Designing a nanobody against a Corynebacterium single-stranded DNA-binding protein

The target, single-stranded DNA-binding protein from an unclassified Corynebacterium: MPMHIMTTLVGHLTETPTLIKTKNSHLCKLRLASSRRVRRSHMHENVIANSDTEWVDTDTLFIDVECWGQLALNAKQSLIKGRPVLVHGYIFTQSWIDKETQQSRSKAVMRAHYIGLELSRYVVGSRKSLAGETTYSSYDELPVPHSSELPEIDIDYSSQEDNVRIGV

The starting nanobody, numbered sequentially along its chain: EVQLQESGGGLVQAGGSLRLSCAASGSISDFLMIGWYRQAPGKQREVVAVILGKTIKNYVDSVKGRFTISRDNAKNTVYLQMNSLKPEDTAVYYCNVAGGGKDASAEWGKGTLVTVSS

Modelled complex:
Amino acid sequence: MPMHIMTTLVGHLTETPTLIKTKNSHLCKLRLASSRRVRRSHMHENVIANSDTEWVDTDTLFIDVECWGQLALNAKQSLIKGRPVLVHGYIFTQSWIDKETQQSRSKAVMRAHYIGLELSRYVVGSRKSLAGETTYSSYDELPVPHSSELPEIDIDYSSQEDNVRIGV
Amino acid sequence: EVQLQESGGGLVQAGGSLRLSCAASGSISDFLMIGWYRQAPGKQREVVAVILGKTIKNYVDSVKGRFTISRDNAKNTVYLQMNSLKPEDTAVYYCNVAGGGKDASAEWGKGTLVTVSS
């Protein structure tokens, strides 16, 4: 029985996704530039973390990502070049014979089971997709929540003294 | 077209350790994925451990905590340290590399046999 290594990658799209209709489904192809960022203090004992804590990239990779079915349709409708994403799935090897050289070729490809917009820099509008939906308006026209102001604050600790417990 | 040669297999009792090596004929520093795979008799080849990019390491659940993948780019060599070996780890082990584009490939080598006796 084949085993899969599940992986989560965070990064941004280097190009707008390509949507392909197959006989029985839809395939969306994405290209992800992924890097892992850590605080400088987590990398080495010699890093001075207290005075100048900053995030640094430790590993950057580029990988092709595929997703299928309704996820493929939703990804094409929701994402464009430059969007930050989180992708969870497994990585496999595609192999083929190069027609010109007759040599075996292979590359690593990620099959995504989950794709999310990474929200550190984007406010997003959304709607629930309809099953089998193939027609869409521009994703630039999807509504965001109607507020030009900061969202309503549910709990405000800014006027509290010391010893406030948050999240417990 | 990088050639790969696996070594370090052998017969070992359950609970023992082995270190596998994979010598590459050229630079491995630019490959997107470097991995170890295994094929038990009558089964399909399965992934065991991979390095993605430079630092991201992932393992199949059955070997987590027991196996460690690593590489030495200066020697163009990939390693698999296998500890706490079990009879179910018995297989032919292969390494392979893959790029992020169409130009990066390697042929599968002959593999190295690991036999774990109970």
């Amino acid at each position: 029985m084949p085993m899969h290594i599940m992986t989560t990658l965070v990064g941004h799209l280097t190009e707008t996704p390509t949507l392909i209709k197959t006989k029985n489904s839809h395939l969306c192809k994405l290209r992800l530039a992924s890097s892992r960022r850590v605080r400088r203090s987590h990398m080495h004992e010699n890093v001075i973390a207290n005075s100048d804590t900053e995030w640094v990239d430790t590993d950057t990779l580029f990988i092709d990502v595929e997703c299928w079915g309704q996820l493929a349709l939703n990804a094409k409708q929701s994402l464009i070049k430059g969007r930050p994403v989180l992708v969870h799935g497994y990585i496999f090897t595609q192999s083929w014979i190069d027609k010109e050289t007759q040599q075996s070729r292979s590359k690593a490809v990620m099959r995504a089971h989950y794709i999310g917009l990474e929200l550190s820099r984007y406010v997003v509008g959304s709607r629930k997709s309809l099953a089998g939906e193939t027609t869409y308006s521009s994703y630039d026209e999807l509504p965001v929540p109607h507020s030009s102001e900061l969202p309503e604050i549910d709990i405000d600790y800014s006027s509290q003294e010391d010893n406030v417990r948050i999240g417990v | 077209e990088v050639q790969l040669q696996e070594s370090g297999g052998g017969l070992v009792q359950a609970g023992g350790s082995l270190r596998l090596s994979c010598a590459a004929s050229g630079s491995i520093s630019d490959f997107l994925m470097i991995g170890w795979y295994r094929q038990a008799p009558g089964k399909q080849r399965e992934v065991v451990a991979v390095i993605l990019g430079k630092t991201i390491k992932n393992y199949v659940d059955s070997v987590k905590g027991r196996f460690t993948i690593s590489r030495d780019n200066a020697k163009n060599t990939v390693y698999l340290q296998m500890n706490s070996l079990k009879p179910e780890d018995t297989a032919v082990y292969y390494c392979n590399v893959a790029g992020g584009g169409k130009d990066a490939s390697a042929e599968w080598g002959k593999g190295t046999l690991v036999t774990v006796s109970s």

All structures and outcomes here are computed, and none has been tested experimentally.

What does G99Y do in the nanobody's CDR3, where G99 has no reliably modelled contacts? The variant is predicted to bind more weakly than the start. Neither docks convincingly, so contacts cannot explain the difference.

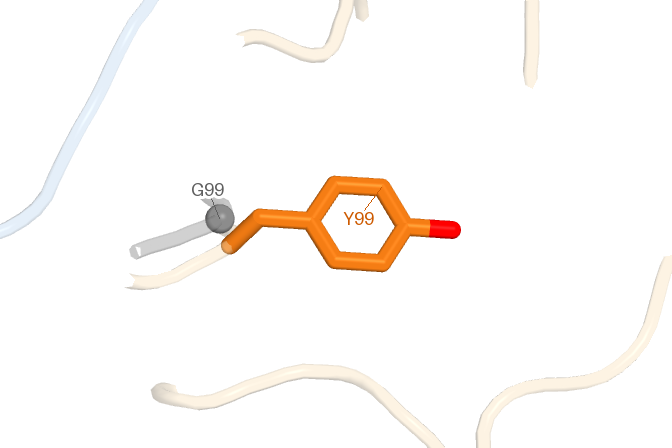
G99Y, with no target residue close enough to draw; close-ups show old side chains in gray, new ones in orange and target residues in blue. In every panel, a dashed line is a polar contact in that particular model; some don't hold up in repeat predictions, and the text doesn't count them.

How does the still unplaced starting design respond to M33L in CDR1 with T55I in CDR2? Predicted binding is improved, and both mutations are kept. L33 packs against target I91 and A108, and I55 against target V38 and D59. Nonpolar contact probably helps seat the nanobody, though neither mutation can be credited alone.

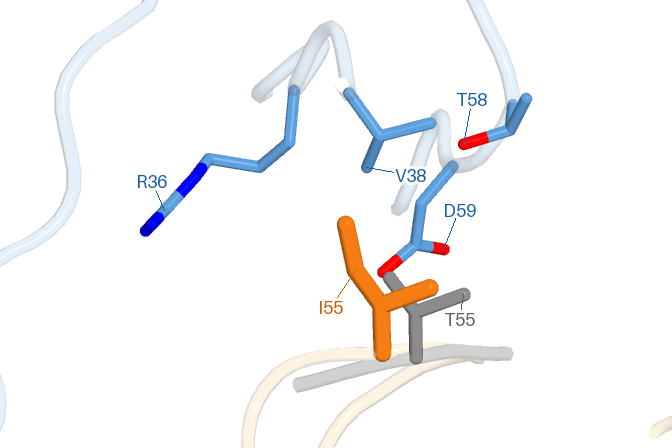
T55I near target R36, V38, T58 and D59.

CDR3's D103 grazes target R105; what follows from D103G? It is expected to hurt. The pose becomes uncertain, perhaps because this design needs the acid near the arginine or tolerates extra flexibility poorly.

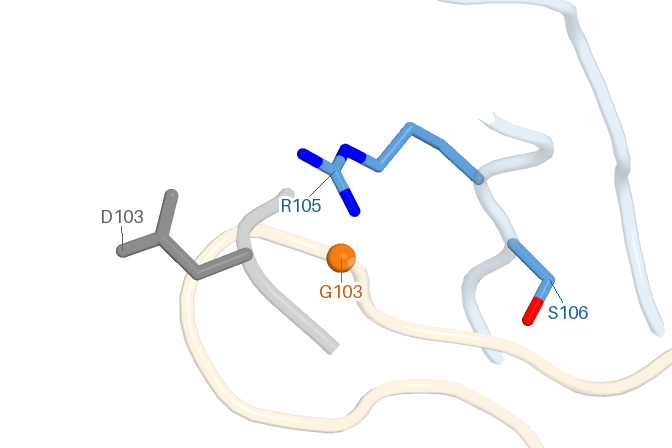
D103G near target R105 and S106.

What about G100L with G101E in CDR3, where G100 brushes target R31 and K107, and G101 brushes target S106 and K107? The predicted loss is large. No dependable pose remains, suggesting that the loop needs the compactness or flexibility of at least one glycine.

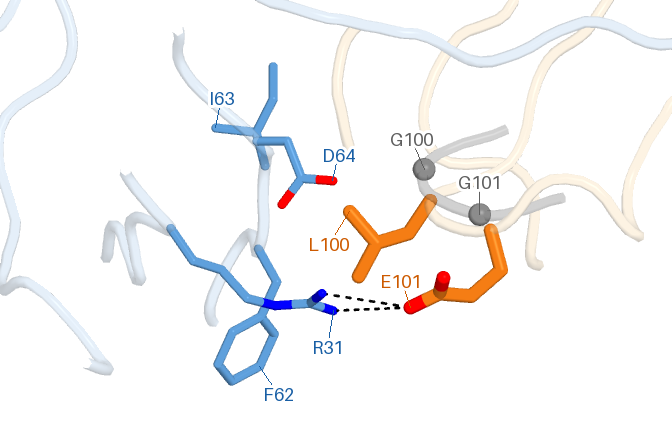
G100L and G101E, with target R31, F62, I63 and D64.

And G101N alone, at that same light contact with target S106 and K107? It is inferior by the score. Docking is again uncertain, consistent with a loop shape that prefers glycine here.

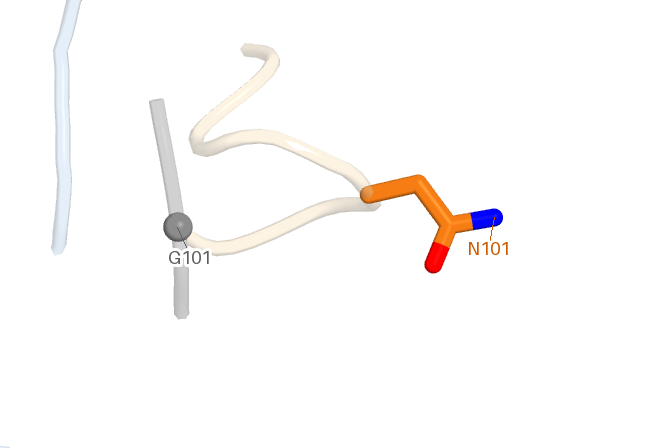
G101N, with the variant laid onto the earlier pose and no target residue close enough to draw.

Binder I55 rests on target V38 and D59, while A104 in CDR3 skims target S106. What happens with I55T and A104G? Predicted binding is sharply reduced, and the pose is no longer reliable. Lost packing or a looser loop could be responsible.

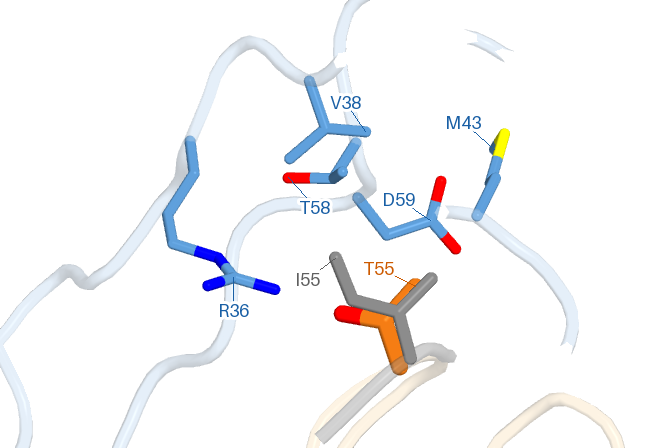
I55T near target R36, V38, M43, T58 and D59.

How does N58L fare in CDR2, where N58 lies against target I5 and hydrogen-bonds to target T7? It brings a predicted gain and joins the best design so far. L58 packs against both residues, and binder V60 now reaches target I5. Nonpolar contact here apparently outweighs the hydrogen bond.

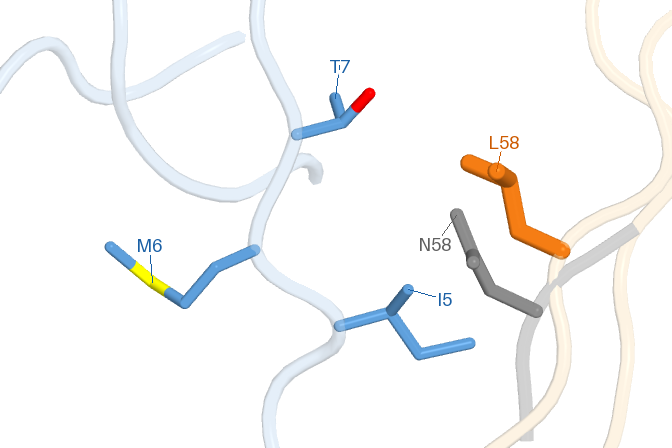
N58L near target I5, M6 and T7.

CDR1's L32 sits against target L61, I63 and A108, and binder G99 shares a backbone hydrogen bond with A108. What comes of L32M with G99S? The variant is predicted to bind more weakly. M32 retains only L61, S99 merely grazes target K107 and A108, and binder L52 loses target L9. New hydrogen bonds to target T93, S95 and S106 seemingly fail to compensate.

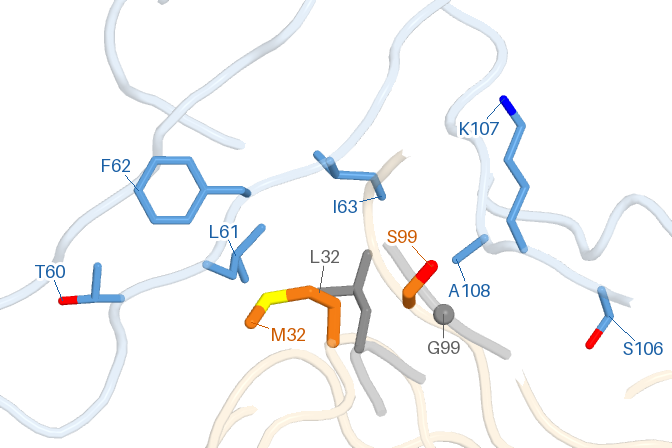
L32M and G99S, with target T60 through I63 and S106 through A108.

What if I55T is paired with A104Q, given that binder I55 contacts target V38 and D59 and A104 now brushes target R105? Predicted binding is essentially unchanged, and neither mutation is kept. The pose differs, and neither new residue contacts the target steadily. Threonine at 55 is thus not always costly, though contacts do not explain the tie.

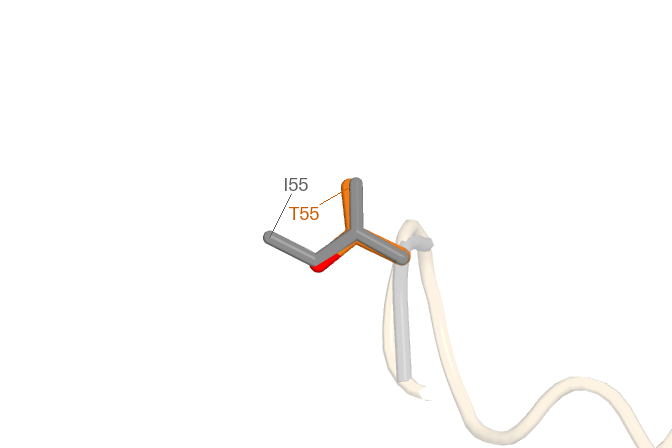
I55T, with the old binder laid onto the new pose and no target residue close enough to draw.

In CDR3, S105 hydrogen-bonds to the backbone of target S104; what is the effect of S105A? It is expected to help and is carried forward. A105 forms a backbone-to-backbone hydrogen bond with S104 and packs against target S104 and R105, although binder V60 loses target I5. Alanine probably lets the loop lie snugly along this strand.

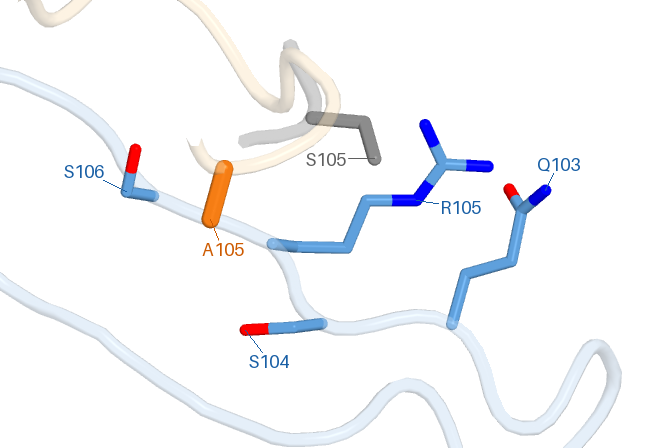
S105A near target Q103, S104, R105 and S106.

Where does V97Q lead, at a CDR3 position only lightly touching target S106? Predicted binding is reduced. Q97 skims target T93 and S106, and the pose shifts. The binder gains contacts with target M3 and F92, but its L32 loses target I63, and both L32 and L33 lose A108, which may be the greater cost.

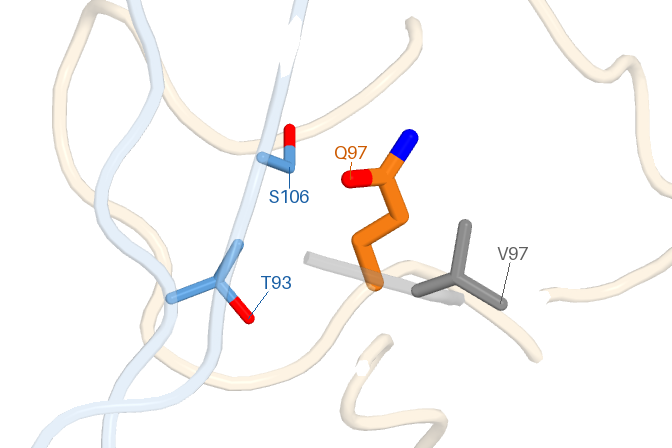
V97Q near target T93 and S106, with the old binder laid onto the new pose.

Does V50I matter in CDR2, where V50 has no lasting target contact? The prediction hardly moves, so valine stays. I50 just reaches target I5 and I91, and binder D103 gains packing on target R105, but binder L33 loses I91. These changes may cancel.

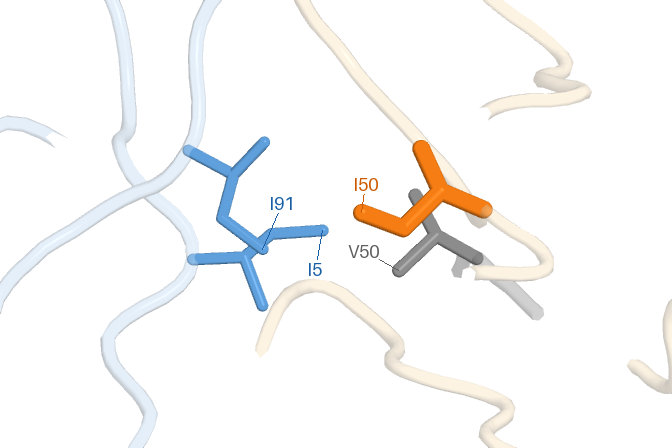
V50I near target I5 and I91.

CDR2's G53 makes glancing contact with target D59 and L61. What does G53N bring? It brings a large predicted loss. N53 hydrogen-bonds to target H12 in a different pose, suggesting that the earlier arrangement cannot accommodate it.

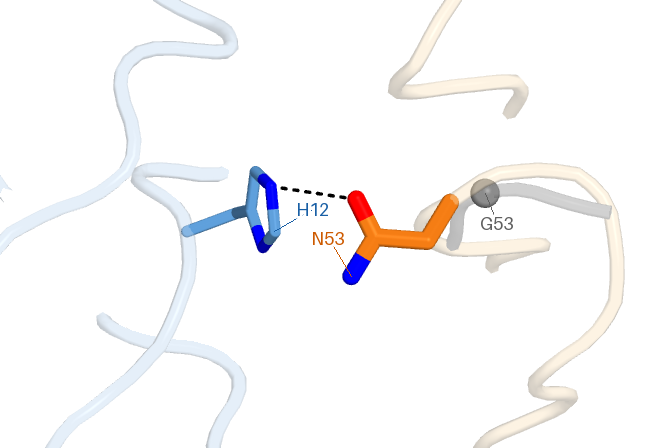
G53N near target H12, with the old binder laid onto the new pose.

How do G99Y and D103G behave together, now that binder G99 and D103 form backbone hydrogen bonds with target A108 and S106, respectively? The variant is superior by the score, and both mutations are kept. Those bonds persist, while binder L32 loses target A108 and binder A98 loses target K107, so contacts do not explain the gain. Each mutation alone was unfavorable in an earlier design, so their pairing or the intervening changes apparently matter.

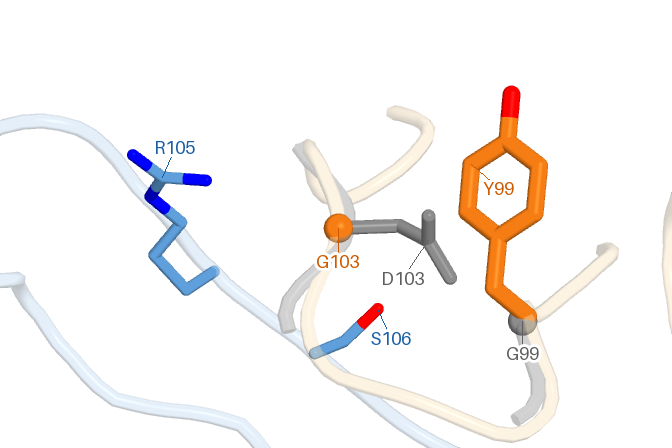
D103G and G99Y, with target R105 and S106.

CDR2's L52 nestles against target L9, L61 and I91, and binder G103 bonds to the backbone of target S106. What results from L52F with G103T? The pair is expected to hurt badly, and it leaves no trustworthy pose. The ring may crowd the hydrophobic patch, or threonine may distort the loop.

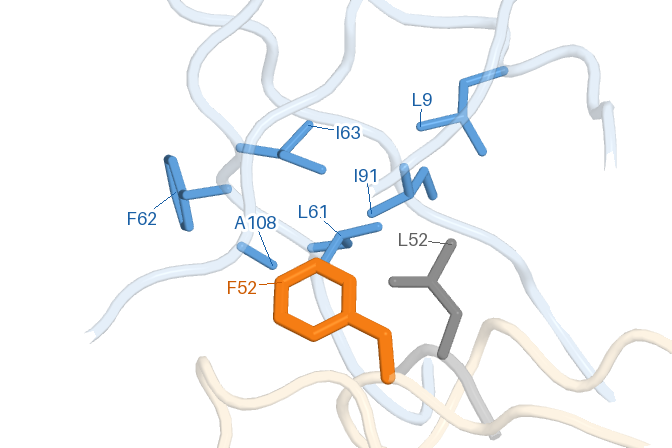
L52F near target L9, L61, F62, I63, I91 and A108.

What of I56G in CDR2, where I56 leans on target R36? The variant is predicted to bind much more weakly. G56 makes no steady contact and the pose shifts, probably because isoleucine both packs against the arginine and steadies the loop.

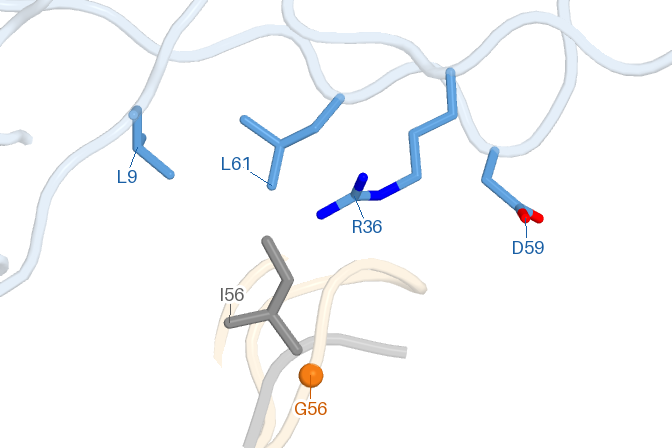
I56G near target L9, R36, D59 and L61.

Binder G53 grazes target D59 and L61, and CDR3's K102 lies against target W96. How do G53A and K102Y compare? They are far inferior by the score. A53 packs against L61, Y102 against W96 and target K107, and binder V50 against target I5, but binder G100 loses its backbone hydrogen bond to target R31. The added bulk may displace the loops, though either mutation could be the cause.

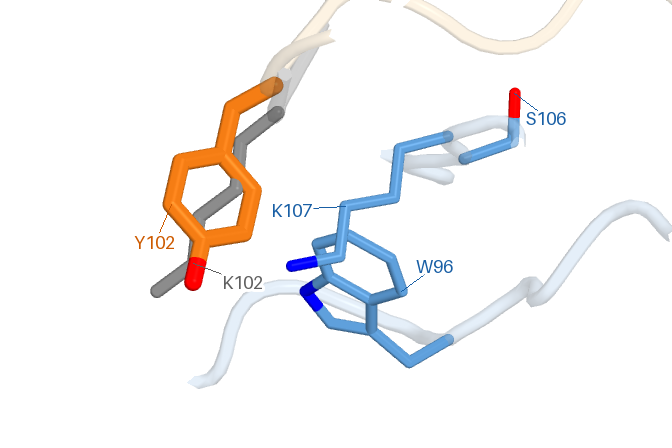
K102Y near target W96, S106 and K107.

The best design overall carries M33L, T55I, N58L, G99Y, D103G and S105A. It has a confidently modelled interface and is predicted to bind far more tightly than the start.

Its sequence: EVQLQESGGGLVQAGGSLRLSCAASGSISDFLLIGWYRQAPGKQREVVAVILGKIIKLYVDSVKGRFTISRDNAKNTVYLQMNSLKPEDTAVYYCNVAYGGKGAAAEWGKGTLVTVSS

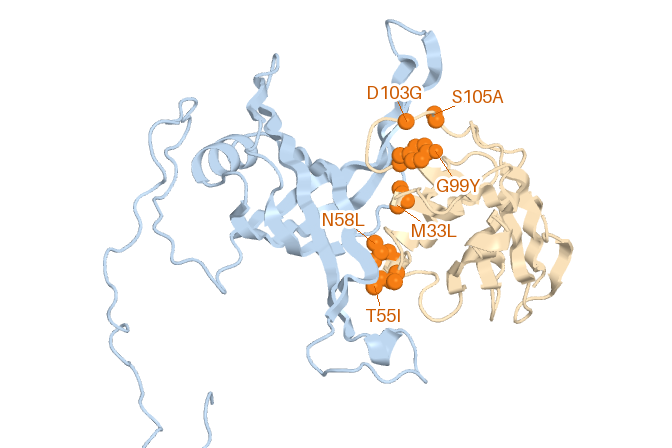
The final complex, with the target pale blue, the binder pale orange and side chains that differ from the start as orange spheres.

The predictions favor a binder that covers the target's nonpolar strand surfaces with aliphatic side chains. Binder L32, L33 and L52 cover target L9, L61, I63, I91 and A108, while binder V47, L58 and V60 gather around target I5. Binder I55 and I56 end up against target R36, with the clearer evidence for keeping I56.

In CDR3, the predictions favor backbone hydrogen bonds, from binder Y99, G103 and A105 to target A108, S106 and S104, and from binder G100 to target R31. Alanine suits position 105, whereas Y99 and G103 are supported only as a pair in this setting. Changes to avoid, by these predictions, include glutamine at binder position 97, glycine at 56 and replacing the glycines at 53 or 101. More tentatively, since they were tested only alongside other mutations, they also disfavor a bulky residue at 100, methionine at 32 and aromatic rings at 52 or 102.